Designing a nanobody against a GGDEF domain-containing protein

A loop phenylalanine, flanked by alanines on one side and basic residues on the other, marks the binding site on this target, a GGDEF domain-containing protein from Pseudomonadota. All structures here, and all gains or losses in binding, are computed rather than measured.

Target: MSQATIELCEKFLYTLEWLLAVTKRYTSQVHFGLVHINFSNPRLLGDTYGAQEATHKLDQILINLQAAFRKTDLVARDGVDFWVLVPFTPTDEILADKIREIIAIASQSSLEIVERDISIFSLPFCVPELNQDYTAAEFLAYLKKNHVRLASHKIVLPPVTS

Starting nanobody: EVQLVESGGGLVQPGGSLRLSCAASDYTLNRYPMGWYRQAPGKGREFVAAISPLGKTEYADSVKGRFTISRDNSKNTVYLQMNSLRAEDTAVYYCAARKVMDDEPDYWGQGTQVTVSS

The two are predicted to dock like this:
Amino acid sequence: MSQATIELCEKFLYTLEWLLAVTKRYTSQVHFGLVHINFSNPRLLGDTYGAQEATHKLDQILINLQAAFRKTDLVARDGVDFWVLVPFTPTDEILADKIREIIAIASQSSLEIVERDISIFSLPFCVPELNQDYTAAEFLAYLKKNHVRLASHKIVLPPVTS
Amino acid sequence: EVQLVESGGGLVQPGGSLRLSCAASDYTLNRYPMGWYRQAPGKGREFVAAISPLGKTEYADSVKGRFTISRDNSKNTVYLQMNSLRAEDTAVYYCAARKVMDDEPDYWGQGTQVTVSS
């Protein structure tokens, strides 16, 4: 990963860890969204473009997401997974519609050959099972493992063949 | 930063046509919803037309059927074809770019004058 990509990931995790602590102390006063985007078939990307070019195209996705999201939003990449932190936004169908549009635009022409699996999480959860003290990295891993149950919205963009 | 430069304004008779251009420097149109706004003397800036990165268009009711927005990604340019011009179309026309997550334009051009008079 590039130095810029590493710095964005560190900034994202630091900010998320802080925000989780704030929401635990002030549970009814802070709301935020987390968006997870997964490019579901990395083997096809590697077979089609080669590892170096596939990585370059995924780095370009990160740039395109940053251009599409607000200055107050944070974007991070971890392999074929992308995370967006969306502070102080209403959770609803409008957010889901905007996310679907952003990912379709960002993946147009070259990364549409794979499925994009999108999960939107509205936070804080009211579920007692989240009363444990997670680090930000542990929390994201937990969301990935439990995305079907925990996501407020699921979006799947199917592959587009030429 | 996105930089936008409008051109193509001028003086035209009622019923005439003009084509406005907006060139985006150091940036591609495939990332931003783009639009045109106008401001007549003594009035607020008003929406005219928009085009999404995927090609979907939207128009103000006052210009539907007369104006057409389009884009040419190879030239990194957005166009506004204005037909059947009327005196009330007289304004400074601004090109604008918006991030998908924002509700209002983030970047503006300097404007180009369109004057419709006999």
């Amino acid at each position: 990963m590039s130095q810029a990509t590493i710095e964005l990931c560190e900034k994202f995790l630091y900010t998320l860890e802080w925000l989780l602590a704030v929401t635990k102390r002030y549970t009814s006063q802070v709301h935020f969204g987390l968006v997870h985007i997964n490019f579901s078939n990395p083997r096809l990307l590697g077979d089609t473009y080669g590892a170096q070019e596939a990585t370059h195209k995924l780095d370009q996705i990160l740039i395109n997401l940053q251009a599409a999201f607000r200055k107050t939003d944070l974007v991070a990449r971890d392999g074929v997974d992308f995370w967006v932190l969306v502070p102080f936004t209403p959770t609803d169908e409008i957010l889901a519609d905007k996310i679907r549009e952003i990912i379709a635009i960002a993946s147009q022409s070259s990364l549409e050959i794979v499925e994009r699996d999108i999960s939107i999480f509205s936070l804080p959860f009211c579920v007692p099972e989240l009363n444990q003290d997670y680090t930000a990295a542990e929390f994201l891993a937990y969301l990935k493992k439990n995305h079907v149950r925990l996501a407020s919205h699921k979006i799947v963009l199917p592959p587009v063949t030429s | 930063e996105v930089q936008l430069v409008e051109s193509g304004g001028g003086l035209v008779q009622p019923g005439g046509s003009l084509r406005l251009s907006c060139a985006a420097s150091d940036y591609t149109l495939n990332r931003y919803p783009m639009g045109w706004y106008r401001q007549a003397p003594g009035k607020g800036r008003e929406f005219v037309a928009a085009i999404s990165p995927l090609g979907k268009t939207e128009y103000a009711d006052s210009v539907k059927g007369r104006f057409t927005i389009s884009r040419d990604n190879s030239k990194n340019t957005v166009y506004l074809q204005m037909n059947s011009l009327r005196a009330e179309d007289t304004a400074v026309y601004y090109c604008a770019a918006r991030k998908v997550m924002d509700d209002e334009p983030d970047y503006w051009g300097q404007g180009t004058q369109v004057t419709v008079s006999s």

Numbering is sequential along each chain. Mutations are always in the binder, and each step is compared with the current lead, the best design so far.

Q: Y27, in CDR1, has no lasting contact with the target. Does Y27R damage the interface?

A: No, predicted binding holds, and the starting design stays. Arginine finds no steady partner either, which probably explains the tie.

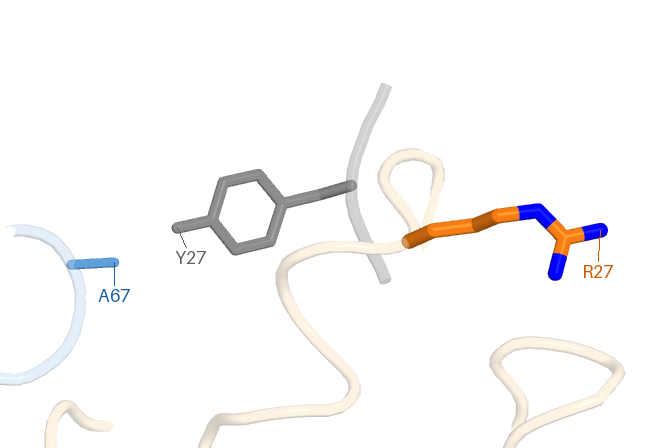
Y27R near target A67, with the old side chain gray, the new one orange and target residues blue. In every panel, a dashed line is a polar contact in that particular model; the text goes by what most predictions agree on, which may be fewer bonds.

Q: In CDR3, K99 hydrogen-bonds to the backbone of target F69, and M101 nestles among target F69, R70, L95, K98 and I102. Is the binder worse after K99W and M101W?

A: Yes, it is predicted to bind far worse. No reliable pose emerges. Two tryptophans may be too bulky here, though neither can be blamed alone.

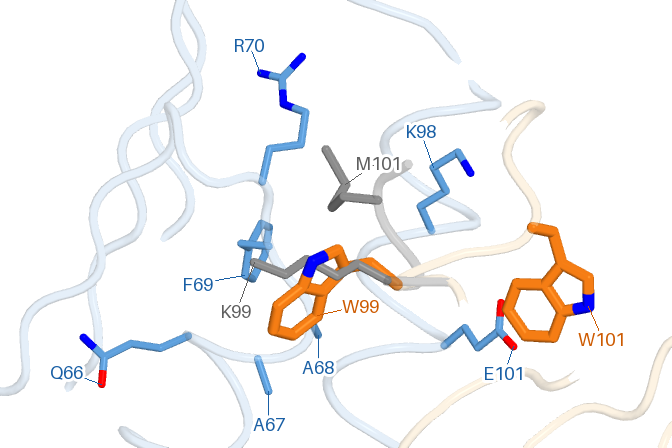
K99W and M101W laid onto the earlier pose, beside target F69, R70 and K98.

Q: S52, in CDR2, grazes target E101, while D102, in CDR3, grazes target R70 and K98. Are S52G and D102N together predicted to strengthen or weaken binding?

A: To weaken it. The binder's placement becomes uncertain. Such faint contacts explain little, but a looser CDR2 or the loss of negative charge near basic residues could contribute.

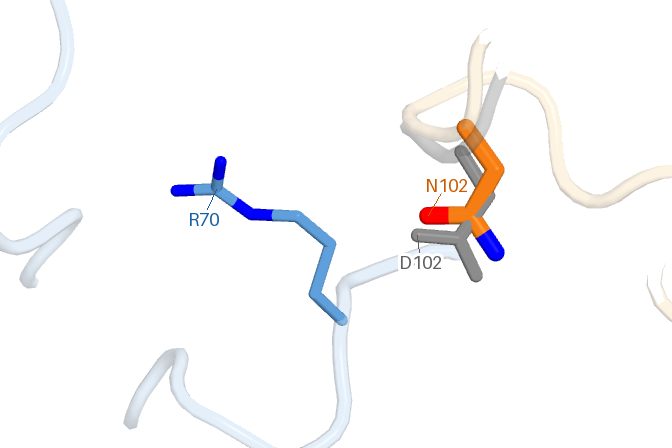
D102N beside target R70.

Q: Were the binder to carry Y27A, trimming a tyrosine with no steady target partner, how would it fare?

A: Likely on par with the current lead, which stays. Alanine makes no lasting contact, and binder K99 loses its hydrogen bond to target F69. The tyrosine ring appears dispensable.

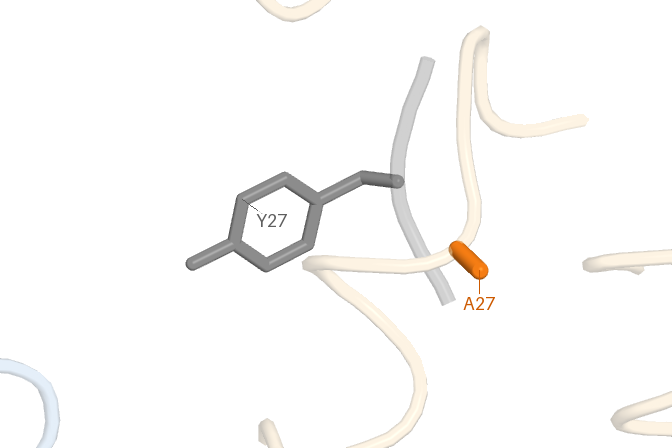
Y27A, with the old binder laid onto the new pose.

Q: R31, in CDR1, hydrogen-bonds to target N64, and K99 to the backbone of target F69. R31I with K99R: good idea or bad?

A: Good: predicted affinity rises, and this becomes the current lead. I31 rests against target N64, A67 and A68, and binder Y32 gains contact with A67. R99 hydrogen-bonds to the backbone of target Q66, A67 and F69 and leans on K71. Arginine can reach several carbonyls at once, and isoleucine suits an alanine surface, so either or both may help.

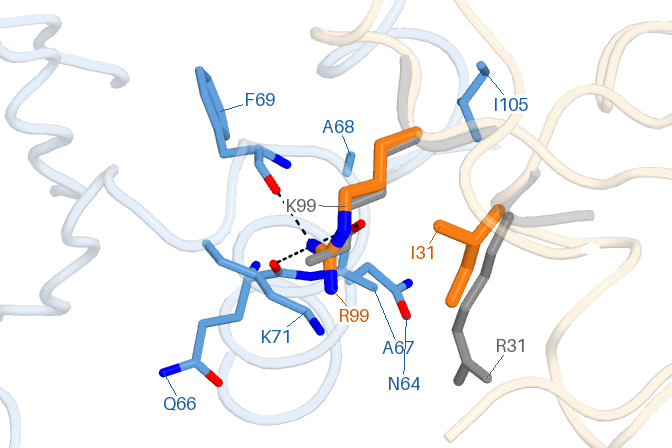
R31I and K99R beside target N64, Q66, A67, A68, F69 and K71.

Q: I31 lies against target N64, A67 and A68, and D102 brushes target R70. Do I31L and D102G damage the interface?

A: Yes, binding likely suffers greatly. L31 meets target N64, I105 and A106. Despite new contacts elsewhere, binder M101 loses its backbone hydrogen bond to target A68 and its contact with I102, and binder D103 loses its salt bridge to target K98. Glycine may loosen CDR3, but its effect cannot be separated from leucine's.

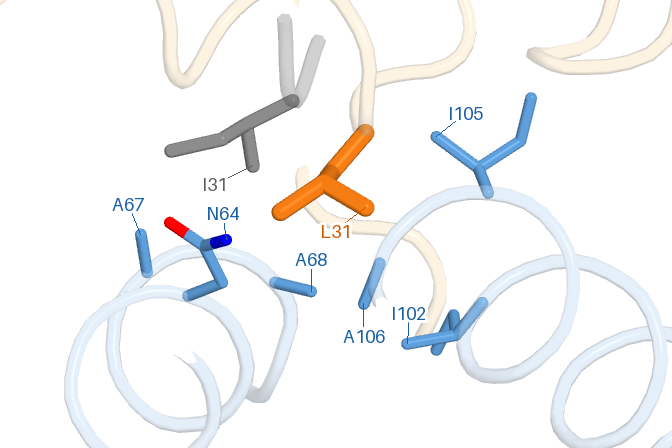
I31L among target N64, A67, A68, I105 and A106.

Q: R99 bonds to the backbone of target Q66, A67 and F69, and D103, in CDR3, pairs with target K98. Is the binder worse after R99Y and D103T?

A: Yes, far worse in the prediction, with no dependable pose. Tyrosine lacks arginine's multiple hydrogen-bond donors and threonine lacks aspartate's charge, and either loss could matter.

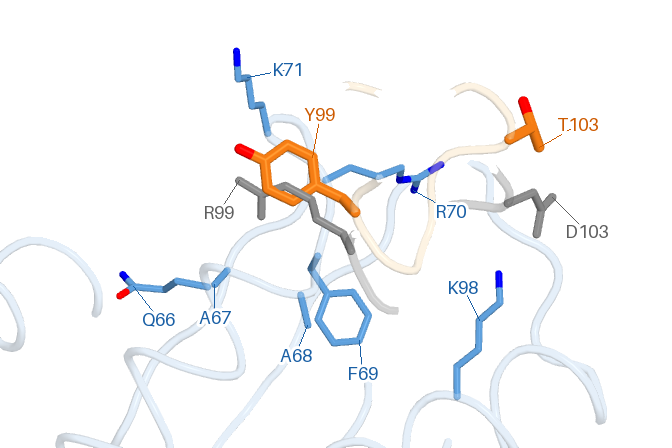
R99Y and D103T near target Q66, A67, F69 and K98.

Q: M101 sits among target F69, R70, L95, K98 and I102, its backbone bonded to A68, while D102 skims target R70. Are M101F and D102G predicted to strengthen or weaken binding?

A: To weaken it sharply. The complex cannot be modelled with confidence. A rigid ring may fit poorly where methionine can bend, or glycine may unsettle the loop.

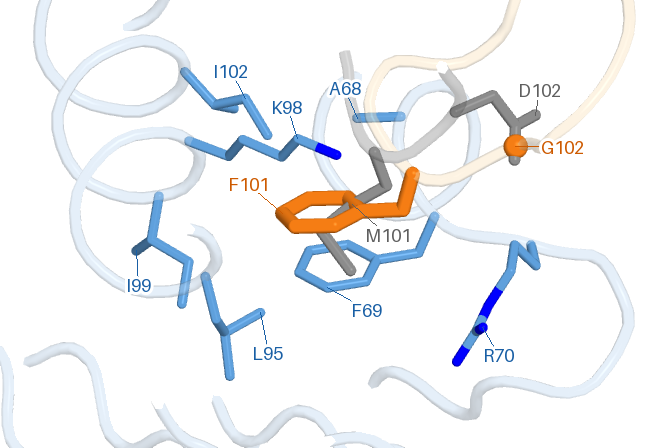
M101F and D102G near target F69, R70, L95, K98 and I102.

Q: P53, in CDR2, rests on target I105, and M101 fills the pocket beside target F69. How would the binder fare with P53L and M101Y?

A: Likely far worse than the current lead, and no trustworthy pose appears. Suspicion falls again on an aromatic at binder position 101, though each has come with a second mutation.

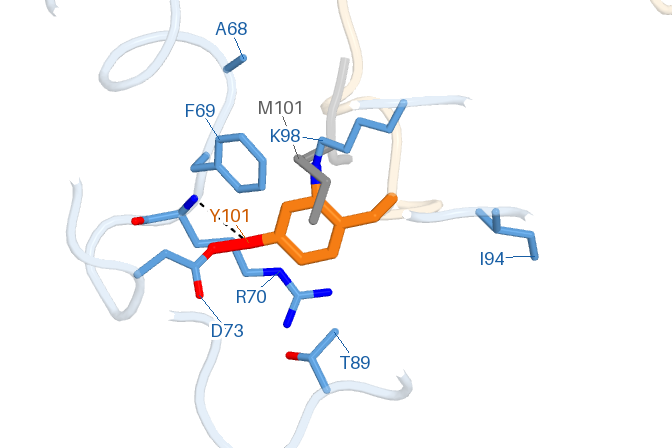
M101Y near target F69, R70, D73 and K98.

Q: P53I alone replaces the proline lying against target I105. Good idea or bad?

A: Neither: predicted binding holds steady, and the current lead stays. I53 reaches target E101 as well as I105, and binder L54 and V100 gain contacts. However, binder I31 leaves target N64 and A68, and binder D103 loses its salt bridge, so the changes may cancel.

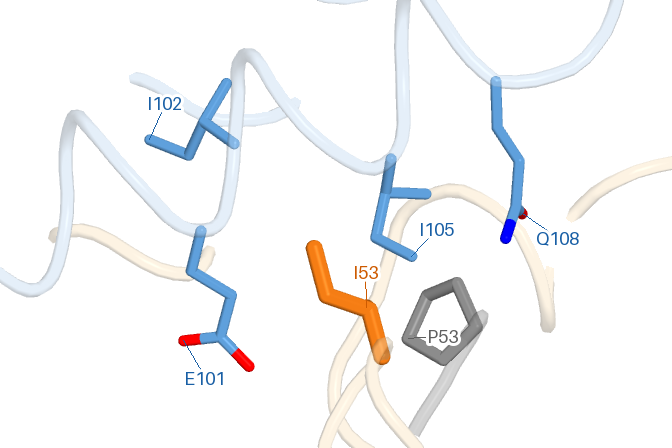
P53I beside target E101 and I105.

Q: N30, in CDR1, only brushes target I105. Does N30S damage the interface?

A: No, it likely benefits binding, and S30 joins the current lead. Serine touches I105 just as lightly, so the contacts do not explain the gain.

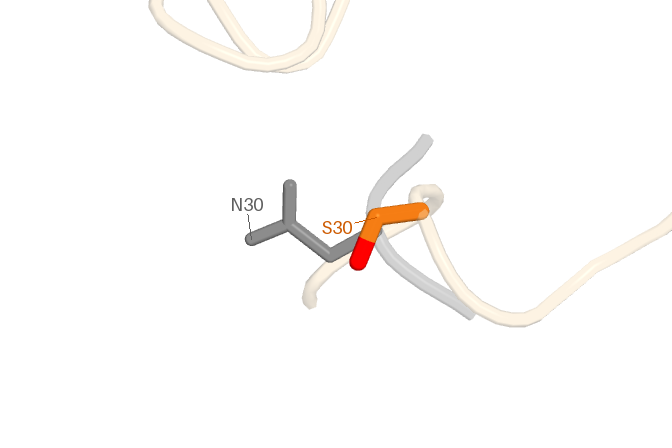
N30S in close-up.

Q: D102 makes glancing contact with target R70. Is the binder worse after D102Y?

A: Yes, it is predicted to bind worse. Y102 lies against R70 and hydrogen-bonds to the backbone of target K71. But binder V100 and M101 lose their backbone bonds to target A68, and binder R99 its bond to target Q66. Accommodating the ring seems to pull CDR3 out of register.

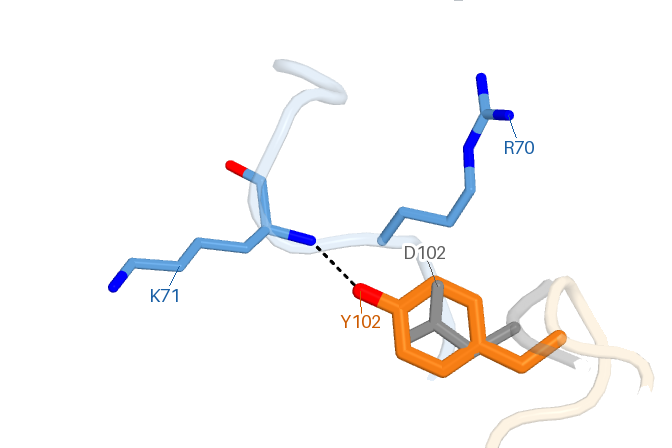
D102Y beside target R70 and K71.

Q: M101 bonds to the backbone of target A68 and touches target F69, R70, L95, K98 and I102. Is M101I predicted to strengthen or weaken binding?

A: To weaken it greatly. Isoleucine keeps F69 and R70 and makes a backbone hydrogen bond to K98, but misses L95 and I102. Both it and binder V100 lose their backbone bonds to A68. The pocket apparently needs methionine's length and flexibility as well as its hydrophobicity.

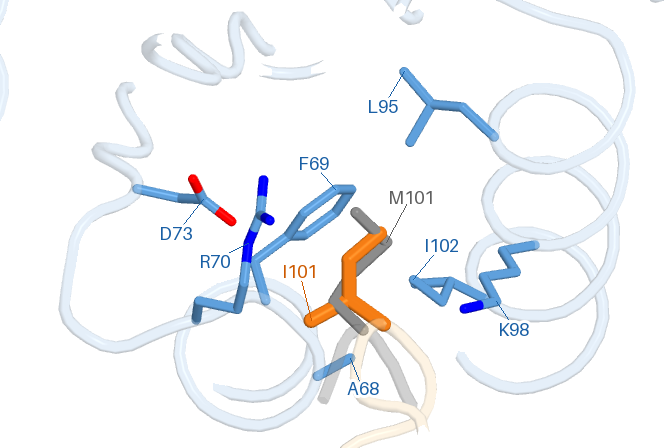
M101I among target A68, F69, R70, L95, K98 and I102.

Q: D103 forms a salt bridge with target K98. How would the binder fare with D103M?

A: Likely far worse than the current lead. Methionine finds no stable target contact. Losing a negative charge beside the lysine is a plausible cause.

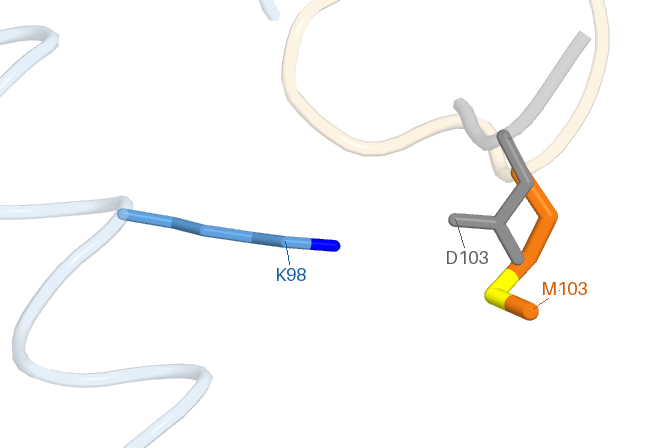
D103M beside target K98.

Q: Y27 has no steady partner, and L54, in CDR2, leans on target I105. Y27H with L54I: good idea or bad?

A: Neither: computed binding is about the same, and the current lead stays. H27 remains unengaged and I54 only skims I105, suggesting some tolerance at this edge.

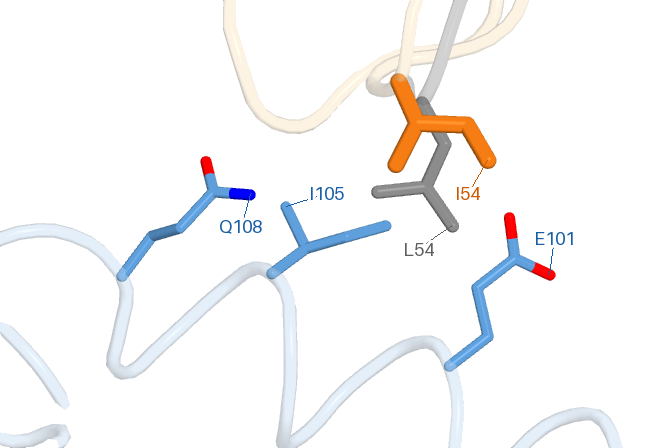
L54I near target E101, I105 and Q108.

Q: Y27 still lacks a steady contact, and P53 sits on target I105. Do Y27H and P53I damage the interface?

A: No, they likely improve binding, and both enter the current lead. H27 has no lasting contact, while I53 and binder L54 each cover target E101 and I105. Binder I31 gains target I102 as binder M101 loses it, and binder V100 meets target K98. Binder D103 loses its salt bridge, so its value may lie in general charge attraction or loop shape. Broader packing may explain the gain, but P53I alone gave a tie earlier, so neither mutation earns sole credit.

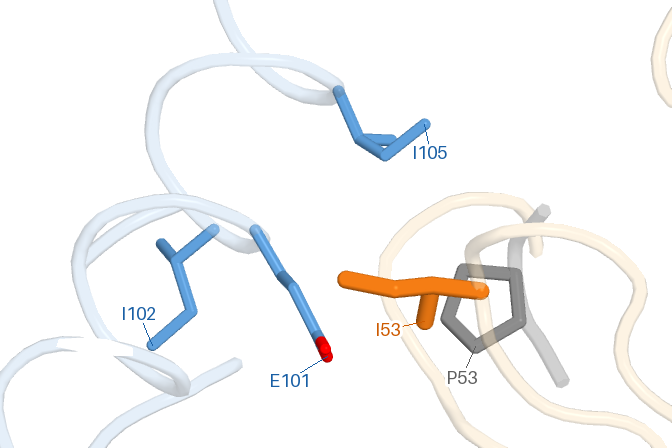
P53I beside target E101, I102 and I105.

Q: In CDR1, I31 now contacts target I102, I105 and A106, and Y32 covers target A67. Is the binder worse after I31G and Y32H?

A: Yes, it is expected to bind far worse. G31 merely grazes I105, and H32 scarcely reaches A67. The smaller residues probably leave this hydrophobic surface poorly covered.

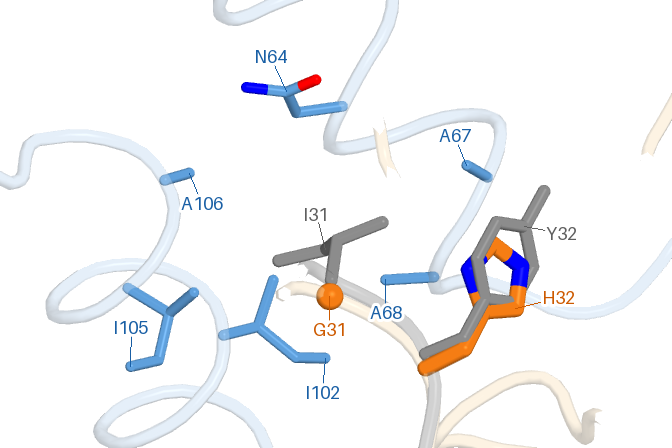
I31G and Y32H near target A67, I102, I105 and A106.

Q: S30 brushes target I105, and I53 presses on target E101 and I105. Are S30N and I53F predicted to strengthen or weaken binding?

A: To weaken it greatly. N30 has no steady contact, F53 keeps only I105, and binder L54 also loses E101. Undoing the favorable serine and adding a bulky ring may both contribute.

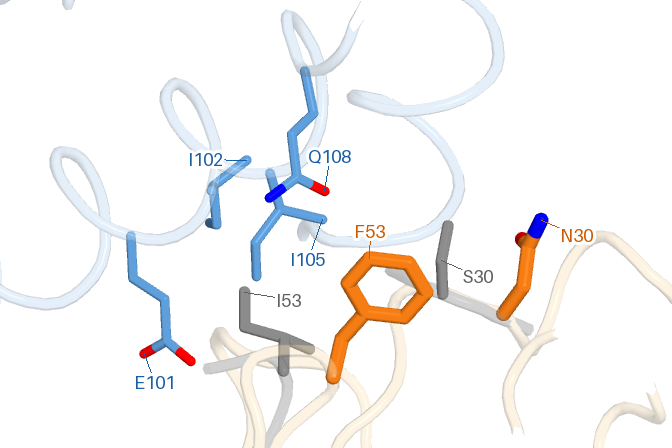
S30N and I53F near target E101 and I105.

The best design comes from step 16 and carries Y27H, N30S, R31I, P53I and K99R. Its interface is confidently modelled, and it is predicted to bind far better than the start.

Final design: EVQLVESGGGLVQPGGSLRLSCAASDHTLSIYPMGWYRQAPGKGREFVAAISILGKTEYADSVKGRFTISRDNSKNTVYLQMNSLRAEDTAVYYCAARRVMDDEPDYWGQGTQVTVSS

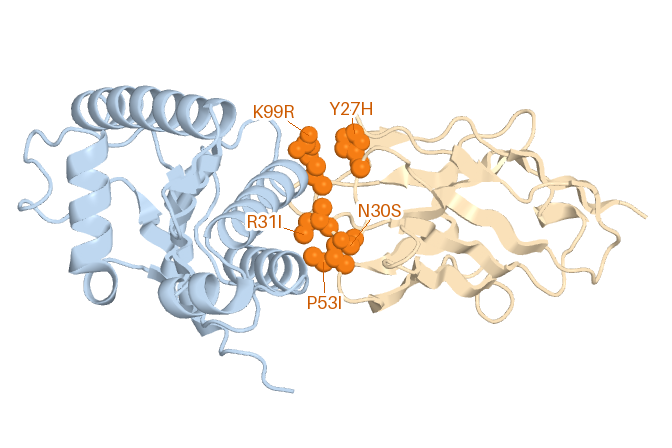
The final complex, target pale blue and binder pale orange, with side chains that differ from the start as orange spheres.

Against this target, the predictions favor a CDR3 that grips exposed backbone: binder R99 bonds to target Q66 and F69, and binder V100 and M101 pair with target A68. They favor flexible methionine at binder position 101, in the pocket lined by target F69, R70, L95 and K98, and aspartates at binder positions 102 and 103, near the basic residues.

They also favor aliphatic side chains at binder positions 31, 53 and 54 around target I105, binder Y32 over target A67, and serine at binder position 30. Binder position 27 tolerates varied chemistry. The clearest mutations to avoid are M101I, D102Y and D103M. Aromatics at binder positions 53, 99 or 101 and glycine at 31 or 102 also look unfavorable, though that evidence comes only from paired mutations.